Nanobody variants against a bacterial plasmid maintenance system killer protein

The starting design was a nanobody of 124 residues, seated against a mostly helical surface of its target, the bacterial plasmid maintenance system killer protein. All structures and outcomes here were computed, not measured, with each effect judged by comparing how a model rated the predicted interfaces.

Target sequence: MIRSWRNAASRKLWEGHPSNQFRGLDVEAAIDLLLALNAAKTLQDLSPLRSVGLHKLKGERSKQWAMTVNDRWRICFEFRKGDAFDVEIVDYHKG

Starting nanobody: QWQLVESGGGLVQAGGSLRLSCTASGRTSSIKVTGWYRQTAGNEREWVAYIFFTGITIYADSVKGRFTISRDNAKNTVYLQMNSLKPEDTAVYYCAASSKRSMILSPNGAFDSWGQGTPVTVSS

Computed backbone of the complex, before any changes:
Amino acid sequence: MIRSWRNAASRKLWEGHPSNQFRGLDVEAAIDLLLALNAAKTLQDLSPLRSVGLHKLKGERSKQWAMTVNDRWRICFEFRKGDAFDVEIVDYHKG
Amino acid sequence: QWQLVESGGGLVQAGGSLRLSCTASGRTSSIKVTGWYRQTAGNEREWVAYIFFTGITIYADSVKGRFTISRDNAKNTVYLQMNSLKPEDTAVYYCAASSKRSMILSPNGAFDSWGQGTPVTVSS
């Protein structure tokens, strides 16, 4: 289950109130991925039939995993014992 | 606004397979999520699998690796392929659809539309 959010904008998106800062975000796909993350018990539960680009991040974000929403946007999170922490909608600007 | 018709249920031996179908009619473009639920006598309905209009899928723990949900948009049909069936999979299986994907957070699935149910019996 999702236990915490990195920032209020990401939490408000989950609550159905997307911020204007999410320009170009596919909001419907982002919410579908967040629902999948909330239901996941293991990382393998995330839709394996379609690549969501699930990967572990490096450097300063080395505790985090990411899923691709569309183009520049991804969902970053820490995952421990069936729970997701510090969930964040992130602009993949320097791709 | 949607009518959902399930088919494909029946009697099968343990270890066998069945494929359930859920065909939708009406304003099917407004469907955001389609799901399968199942119910045994004396219990509440439990979710089995969801497919979102984006193609993302979610499975209950009890069916992971054995069941696959898929969609054929040309036929407005969602399938549940059930493999390696166990006697505990015996239930009435219901198709459900909603215009609001957040409905899957409800334990009972307060979906906008439900099918009539298709019974599945897995014998030992």

Residues are numbered sequentially along each chain, without an antibody numbering scheme. The nanobody's CDR2 loop lay along a target helix, with Phe52 against the target's Asp32 and Leu35, Phe53 against its Glu28, Ile56 against its Asp32 and Leu33, and Ile58 against its Ala36 and Ala39. Thr54, in the same loop, touched target Ala29 and hydrogen-bonded to target Asp32.

From CDR3, Arg101 stretched across the target's Glu28, Ile31, Asp32 and Leu35, forming salt bridges with both acids. Binder Ile104 and Leu105 met target Leu35, and Leu105 also reached target Trp14. Lys32 in CDR1 paired with target Glu28. In the framework, Asp61 formed a salt bridge with target Lys41 but lay near the like charge of target Asp45, which paired with binder Lys64.

The first candidate, Arg101Pro, was far less likely to bind than the starting design, by the model. No reliable placement emerged, so the proline's contacts were unknown. Proline cannot replace arginine's salt bridges to target Glu28 and Asp32, and its ring may also have constrained the loop.

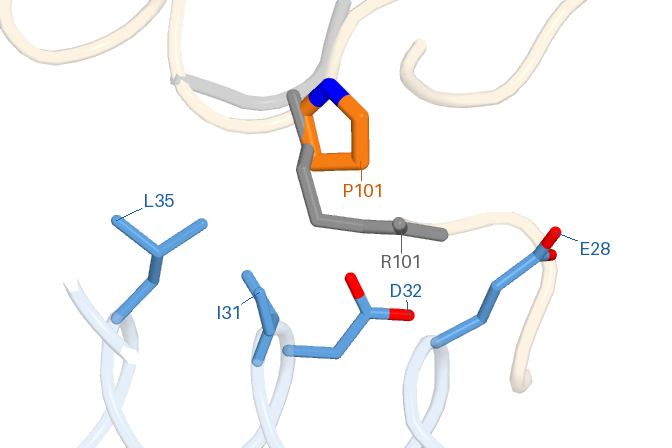
Arg101Pro laid onto the earlier design's pose, with the old side chain in gray, the new one in orange and target Glu28, Ile31, Asp32 and Leu35 in blue. Each close-up shows one of several predicted models, with close polar atoms joined by dashes; the description keeps to bonds found in a majority of the models.

With Arg101Asn, predicted affinity also decreased sharply, and again the model could not settle on a complex. Asparagine can form hydrogen bonds, but it is short and neutral, so it probably lacked the reach and charge suited to this acidic patch. The starting design was retained.

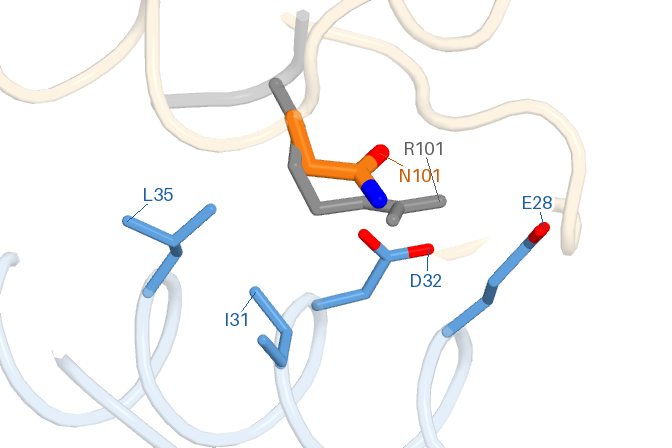
Arg101Asn superimposed on the earlier design's pose, beside target Glu28, Ile31, Asp32 and Leu35.

The change Lys100Asp, one position earlier in CDR3, increased predicted affinity greatly. Neither the lysine nor the aspartate held a consistent contact with the target, so the contacts did not explain the gain. Reversing the charge might have altered the loop's preferred shape or its electrostatic surroundings, though that is conjecture. This candidate became the best design so far, and Asp100 was carried forward.

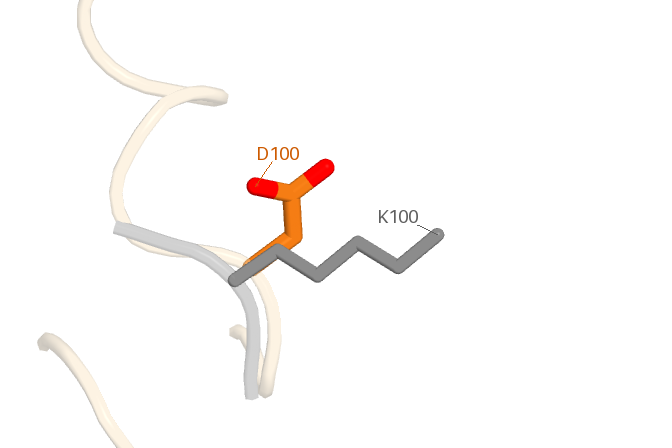
Lys100Asp in close-up, with no target residue near enough to be drawn.

On that background, Thr57Met/Arg101His made binding much less likely in the model. At position 57 in CDR2, threonine and methionine alike only grazed target Leu49. His101 still lay against the target's Glu28 and Ile31, but it left Leu35 and exchanged the salt bridges for a hydrogen bond to Asp32. Binder Ile56 also lost a contact with target Leu49. Histidine is mostly uncharged at neutral pH, which makes the missing ion pairs a plausible cause, although neither change was tested alone.

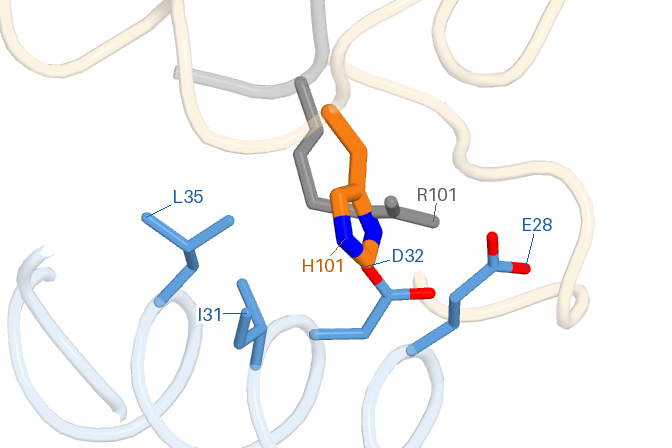
Arg101His with target Glu28, Ile31, Asp32 and Leu35.

Ser102Arg gave a candidate that the model judged more likely to bind. The serine in CDR3 had no lasting partner on the target, whereas the arginine formed a hydrogen bond to the backbone of target Trp14. A long side chain rich in hydrogen-bond donors can reach a backbone carbonyl beyond the range of serine, and this added anchor probably accounted for the gain. Arg102 joined Asp100 in the best design so far.

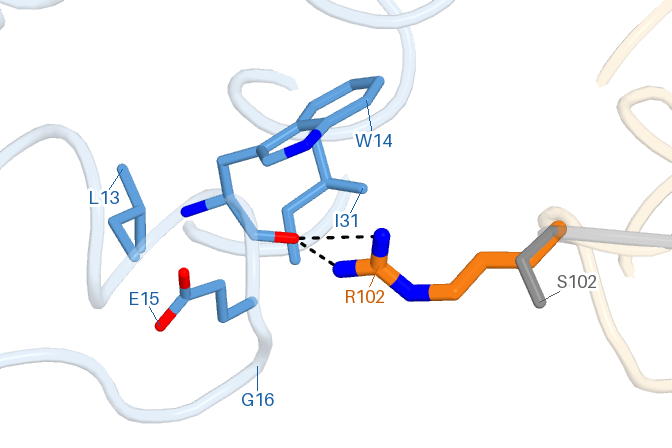
Ser102Arg with target Leu13, Trp14, Glu15, Gly16 and Ile31.

The CDR2 pair Phe52Leu/Ile56Phe brought a large decrease in predicted affinity. Leu52 stayed against target Asp32 but no longer reached target Leu35. Phe56 kept the isoleucine's contacts with the target's Asp32 and Leu33 and added Leu49 and Val52, while binder Thr54 gained a backbone hydrogen bond to target Asp32. Reduced cover over Leu35, a poor fit of the ring at position 56, or both may have outweighed these additions.

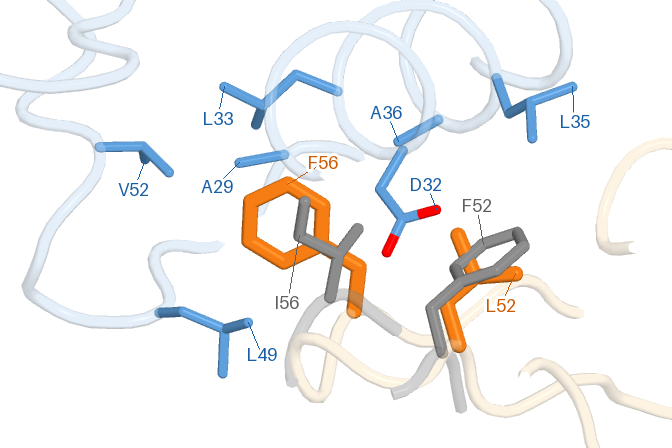
Phe52Leu and Ile56Phe among target Ala29, Asp32, Leu33, Leu35, Ala36, Leu49 and Val52.

The Arg101Met candidate was, by the model, far less likely to bind than the best design so far. Methionine preserved much of arginine's packing, lying against the target's Glu28, Ile31 and Asp32, but the salt bridges and the contact with target Leu35 disappeared. Binder Thr54 also came away from target Ala29. A long, flexible side chain was apparently not enough without the charged tip.

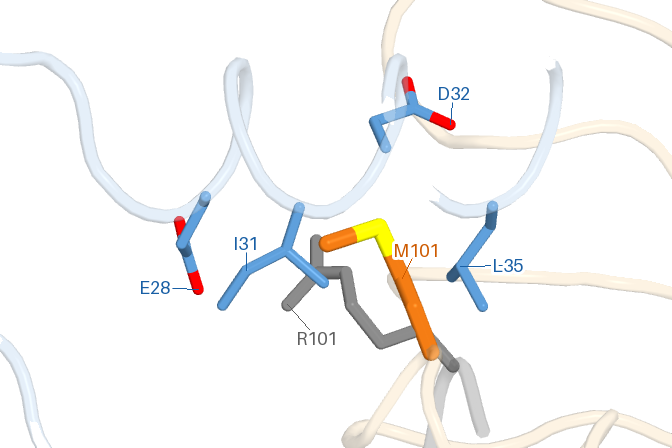
Arg101Met beside target Glu28, Ile31, Asp32 and Leu35.

Arg101Ile likewise lowered predicted affinity steeply, and it left the nanobody's position too uncertain for contacts to be read. A branched hydrocarbon offers nothing to the carboxylates of target Glu28 and Asp32, so the result fitted the inference that this site favored a positive charge.

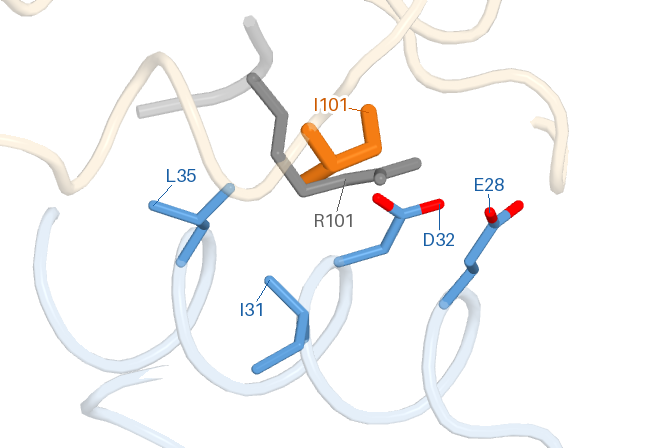
Arg101Ile with target Glu28, Ile31, Asp32 and Leu35.

When Phe53Ser/Ile104Val shortened a side chain in each of CDR2 and CDR3, predicted affinity increased. Phe53 had touched target Glu28 in the starting design but had no persistent contact in the best design so far, and the serine only brushed that glutamate. Val104 met target Leu35 as the isoleucine had, and binder Ile58 now reached Leu35 too. Trimming bulk may have let the loops settle more closely on the helix, but the credit could not be divided between the changes. Both were carried forward with Asp100 and Arg102.

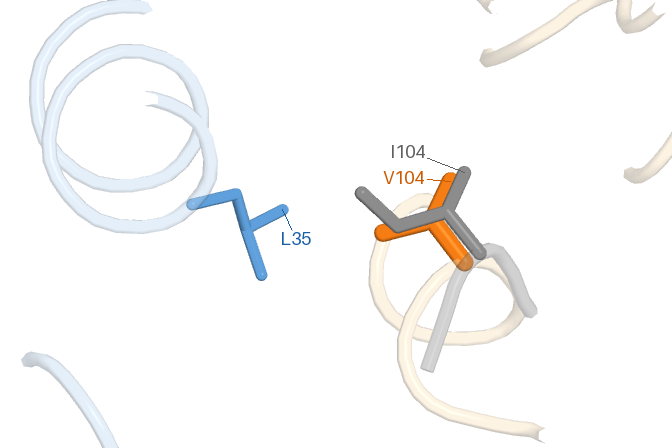
Ile104Val next to target Leu35.

Ile56Trp left the nanobody much less likely to bind, according to the model. The tryptophan retained the isoleucine's contacts with the target's Asp32 and Leu33 and spread onto its Ala36, Leu46 and Leu49, so no lost contact explained the result. As may have happened with phenylalanine here, a large rigid ring perhaps touched more of the surface while fitting it less well.

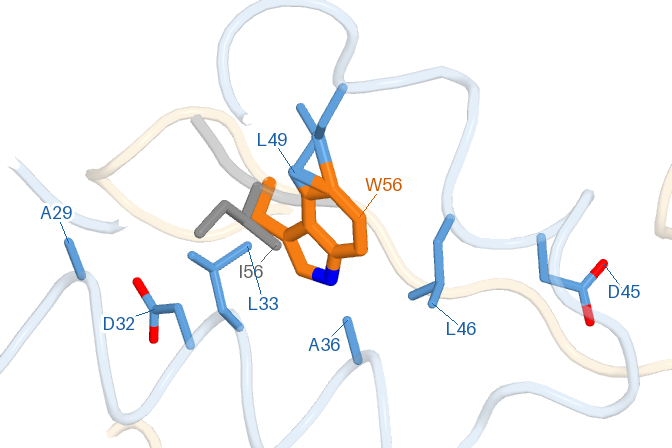
Ile56Trp among target Ala29, Asp32, Leu33, Ala36, Asp45, Leu46 and Leu49.

For Ile56Asn/Ile58Val, the decrease in predicted affinity was again large. Asn56 remained on target Asp32 but gave up target Leu33. Val58 held only Ala36 of the target, where isoleucine had spanned Leu35, Ala36 and Ala39, and binder Thr54 lost target Ala29. Together, a polar replacement and a shorter one seem to have thinned the hydrophobic contact along the helix.

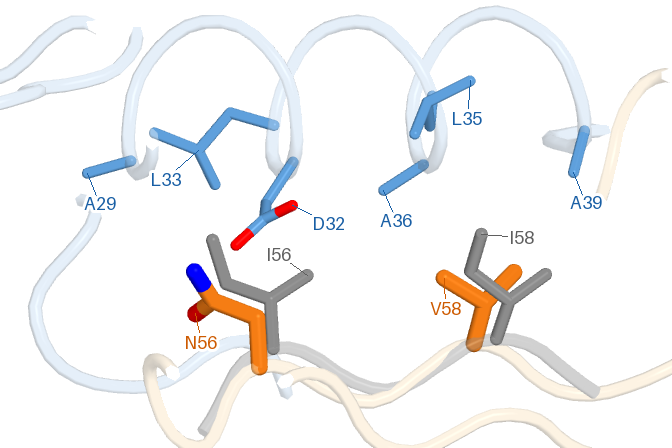
Ile56Asn and Ile58Val with target Ala29, Asp32, Leu33, Leu35, Ala36 and Ala39.

A candidate carrying Thr54His was less likely to bind, by the model. Histidine kept the contacts with target Glu28 and Ala29 and still hydrogen-bonded to target Asp32, but no longer packed against it. Elsewhere, binder Asp61 ceased to lie close to the like charge of target Asp45, and any relief this gave was insufficient. The compact threonine probably combined hydrogen bonding and close fit better than the ring could.

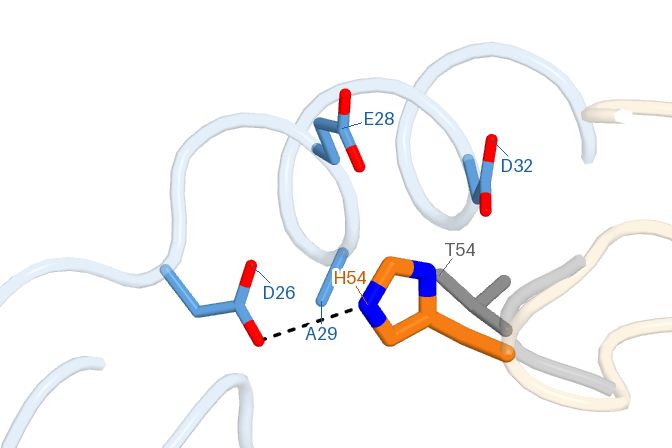
Thr54His near target Asp26, Glu28, Ala29 and Asp32.

After Thr57Trp, predicted affinity was essentially unchanged. Threonine had made only glancing contact with target Leu49, while tryptophan rested on both Pro48 and Leu49 of the target. Packing at this edge of the interface apparently brought little net benefit, and the best design so far kept its threonine.

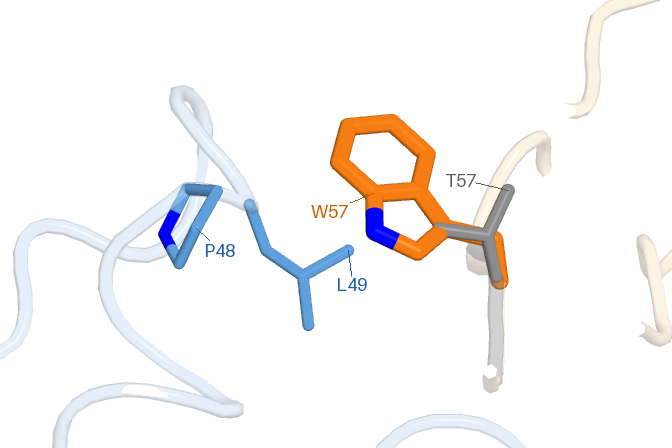
Thr57Trp with target Pro48 and Leu49.

Gly55Glu/Ile58Trp decreased predicted affinity by a wide margin. Gly55 in CDR2 had just skimmed target Arg50, and the glutamate found no stable partner despite its complementary charge. Trp58 covered the same target residues as isoleucine, Leu35, Ala36 and Ala39. The contacts therefore said little about the cause, which could have been the loss of glycine's backbone freedom, crowding by the indole ring, or both.

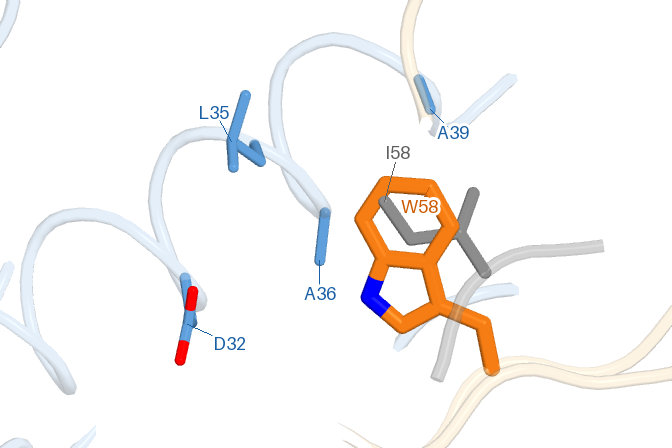
Ile58Trp beside target Asp32, Leu35, Ala36 and Ala39.

With Thr54Phe/Arg102Gln, the model found binding far less likely. Phe54 lay against target Glu28 and Ala29 but lost both the packing and the hydrogen bond that threonine had made with target Asp32. Gln102 reproduced the arginine's hydrogen bond to the backbone of target Trp14, as well as the contact it by then made with target Ile31. This pattern pointed toward position 54, although removing the charge at position 102 may also have mattered.

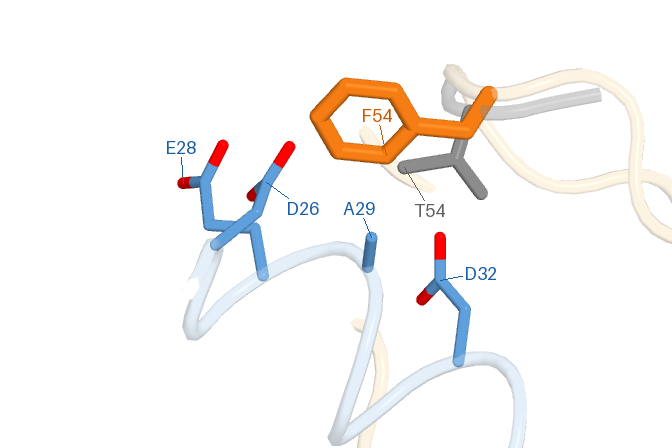
Thr54Phe with target Asp26, Glu28, Ala29 and Asp32.

The combination Thr54Asn/Ile58Gln produced a steep fall in predicted affinity, and the model gave no dependable arrangement of the complex. Glutamine put a polar amide where isoleucine had covered the target's nonpolar Leu35, Ala36 and Ala39, and asparagine may not have matched threonine's fit against target Asp32. Either could have contributed.

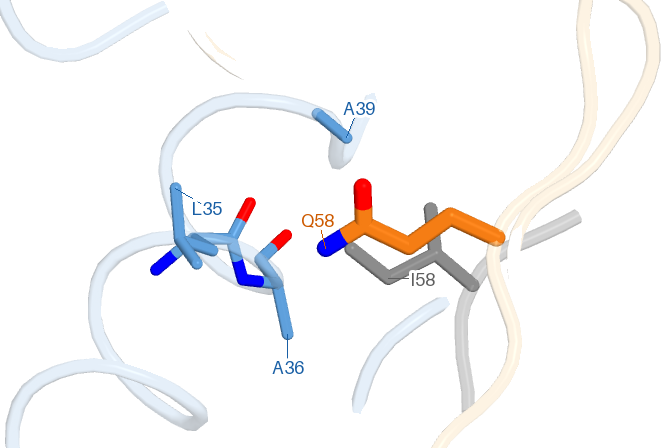
Ile58Gln with target Leu35, Ala36 and Ala39.

Arg101Lys/Leu105Val, both in CDR3, yielded a candidate much less likely to bind in the model. Lysine kept the salt bridges to the target's Glu28 and Asp32 and lay against its Ile31, Asp32 and Leu35, though it no longer packed against Glu28. Val105 held target Leu35 but fell short of target Trp14. Farther away, binder Lys32 lost its salt bridge to target Glu28, and binder Thr54 and Ile58 lost target Ala29 and Leu35, respectively. Preserving the charge at position 101 thus did not protect this candidate, perhaps because arginine's broad guanidinium group mattered, or because leucine's reach to Trp14 did.

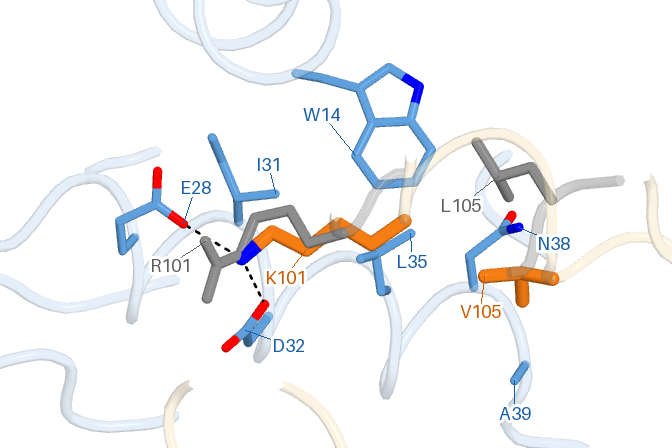
Arg101Lys and Leu105Val among target Trp14, Glu28, Ile31, Asp32, Leu35, Asn38 and Ala39.

Ser53His was about as likely to bind as the best design so far, by the model. Histidine leaned on target Glu28 and hydrogen-bonded to it, where serine had hardly made contact. The new bond may only have repaid the cost of displacing water from the polar groups, and the serine was retained.

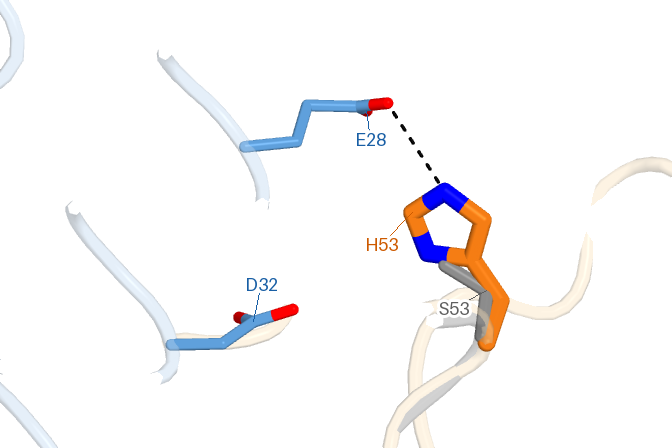
Ser53His next to target Glu28 and Asp32.

The best design overall carried Phe53Ser/Lys100Asp/Ser102Arg/Ile104Val. Its predicted affinity was far higher than that of the starting design, and the model was confident of its interface.

Final nanobody: QWQLVESGGGLVQAGGSLRLSCTASGRTSSIKVTGWYRQTAGNEREWVAYIFSTGITIYADSVKGRFTISRDNAKNTVYLQMNSLKPEDTAVYYCAASSDRRMVLSPNGAFDSWGQGTPVTVSS

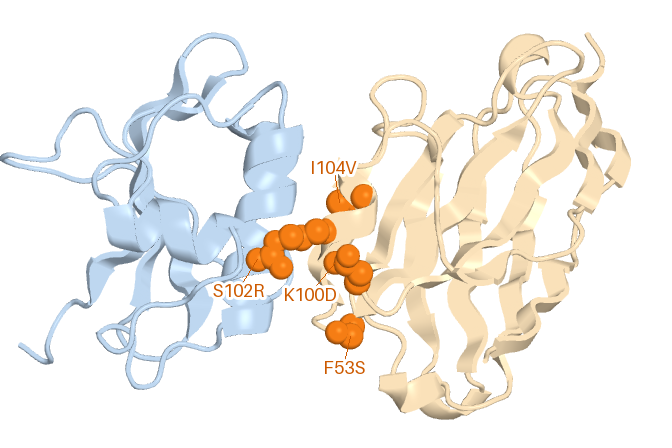
The whole final complex, with the target in pale blue, the binder in pale orange and the side chains that differ from the start as orange spheres.

Against this target, the predictions favored a binder that met the acidic Glu28 and Asp32 with charge and hydrogen bonds while covering the neighboring nonpolar surface. Arginine at binder position 101 was the clearest preference, since proline, asparagine, methionine and isoleucine each caused a large predicted loss on their own. Around it, the favored binder had Lys32 paired with target Glu28, a compact Thr54 bonded to target Asp32, and a long Arg102 reaching the backbone of target Trp14. Its hydrophobic contact came from medium-sized isoleucines at positions 56 and 58, with Phe52, Val104 and Leu105 gathered around target Leu35 and Leu105 extending to target Trp14.

The predictions also favored aspartate over lysine at binder position 100, for reasons the contacts did not reveal, and Ser53 with Val104 as a pair. Histidine at 53 and tryptophan at 57 were tolerated without benefit. The things to avoid, by the model, were a neutral residue at 101, a ring at 54 or 56 and, on the weaker evidence of paired changes, a polar residue at 56 or 58, a larger or smaller one at 58, or a shorter one at 52 or 105.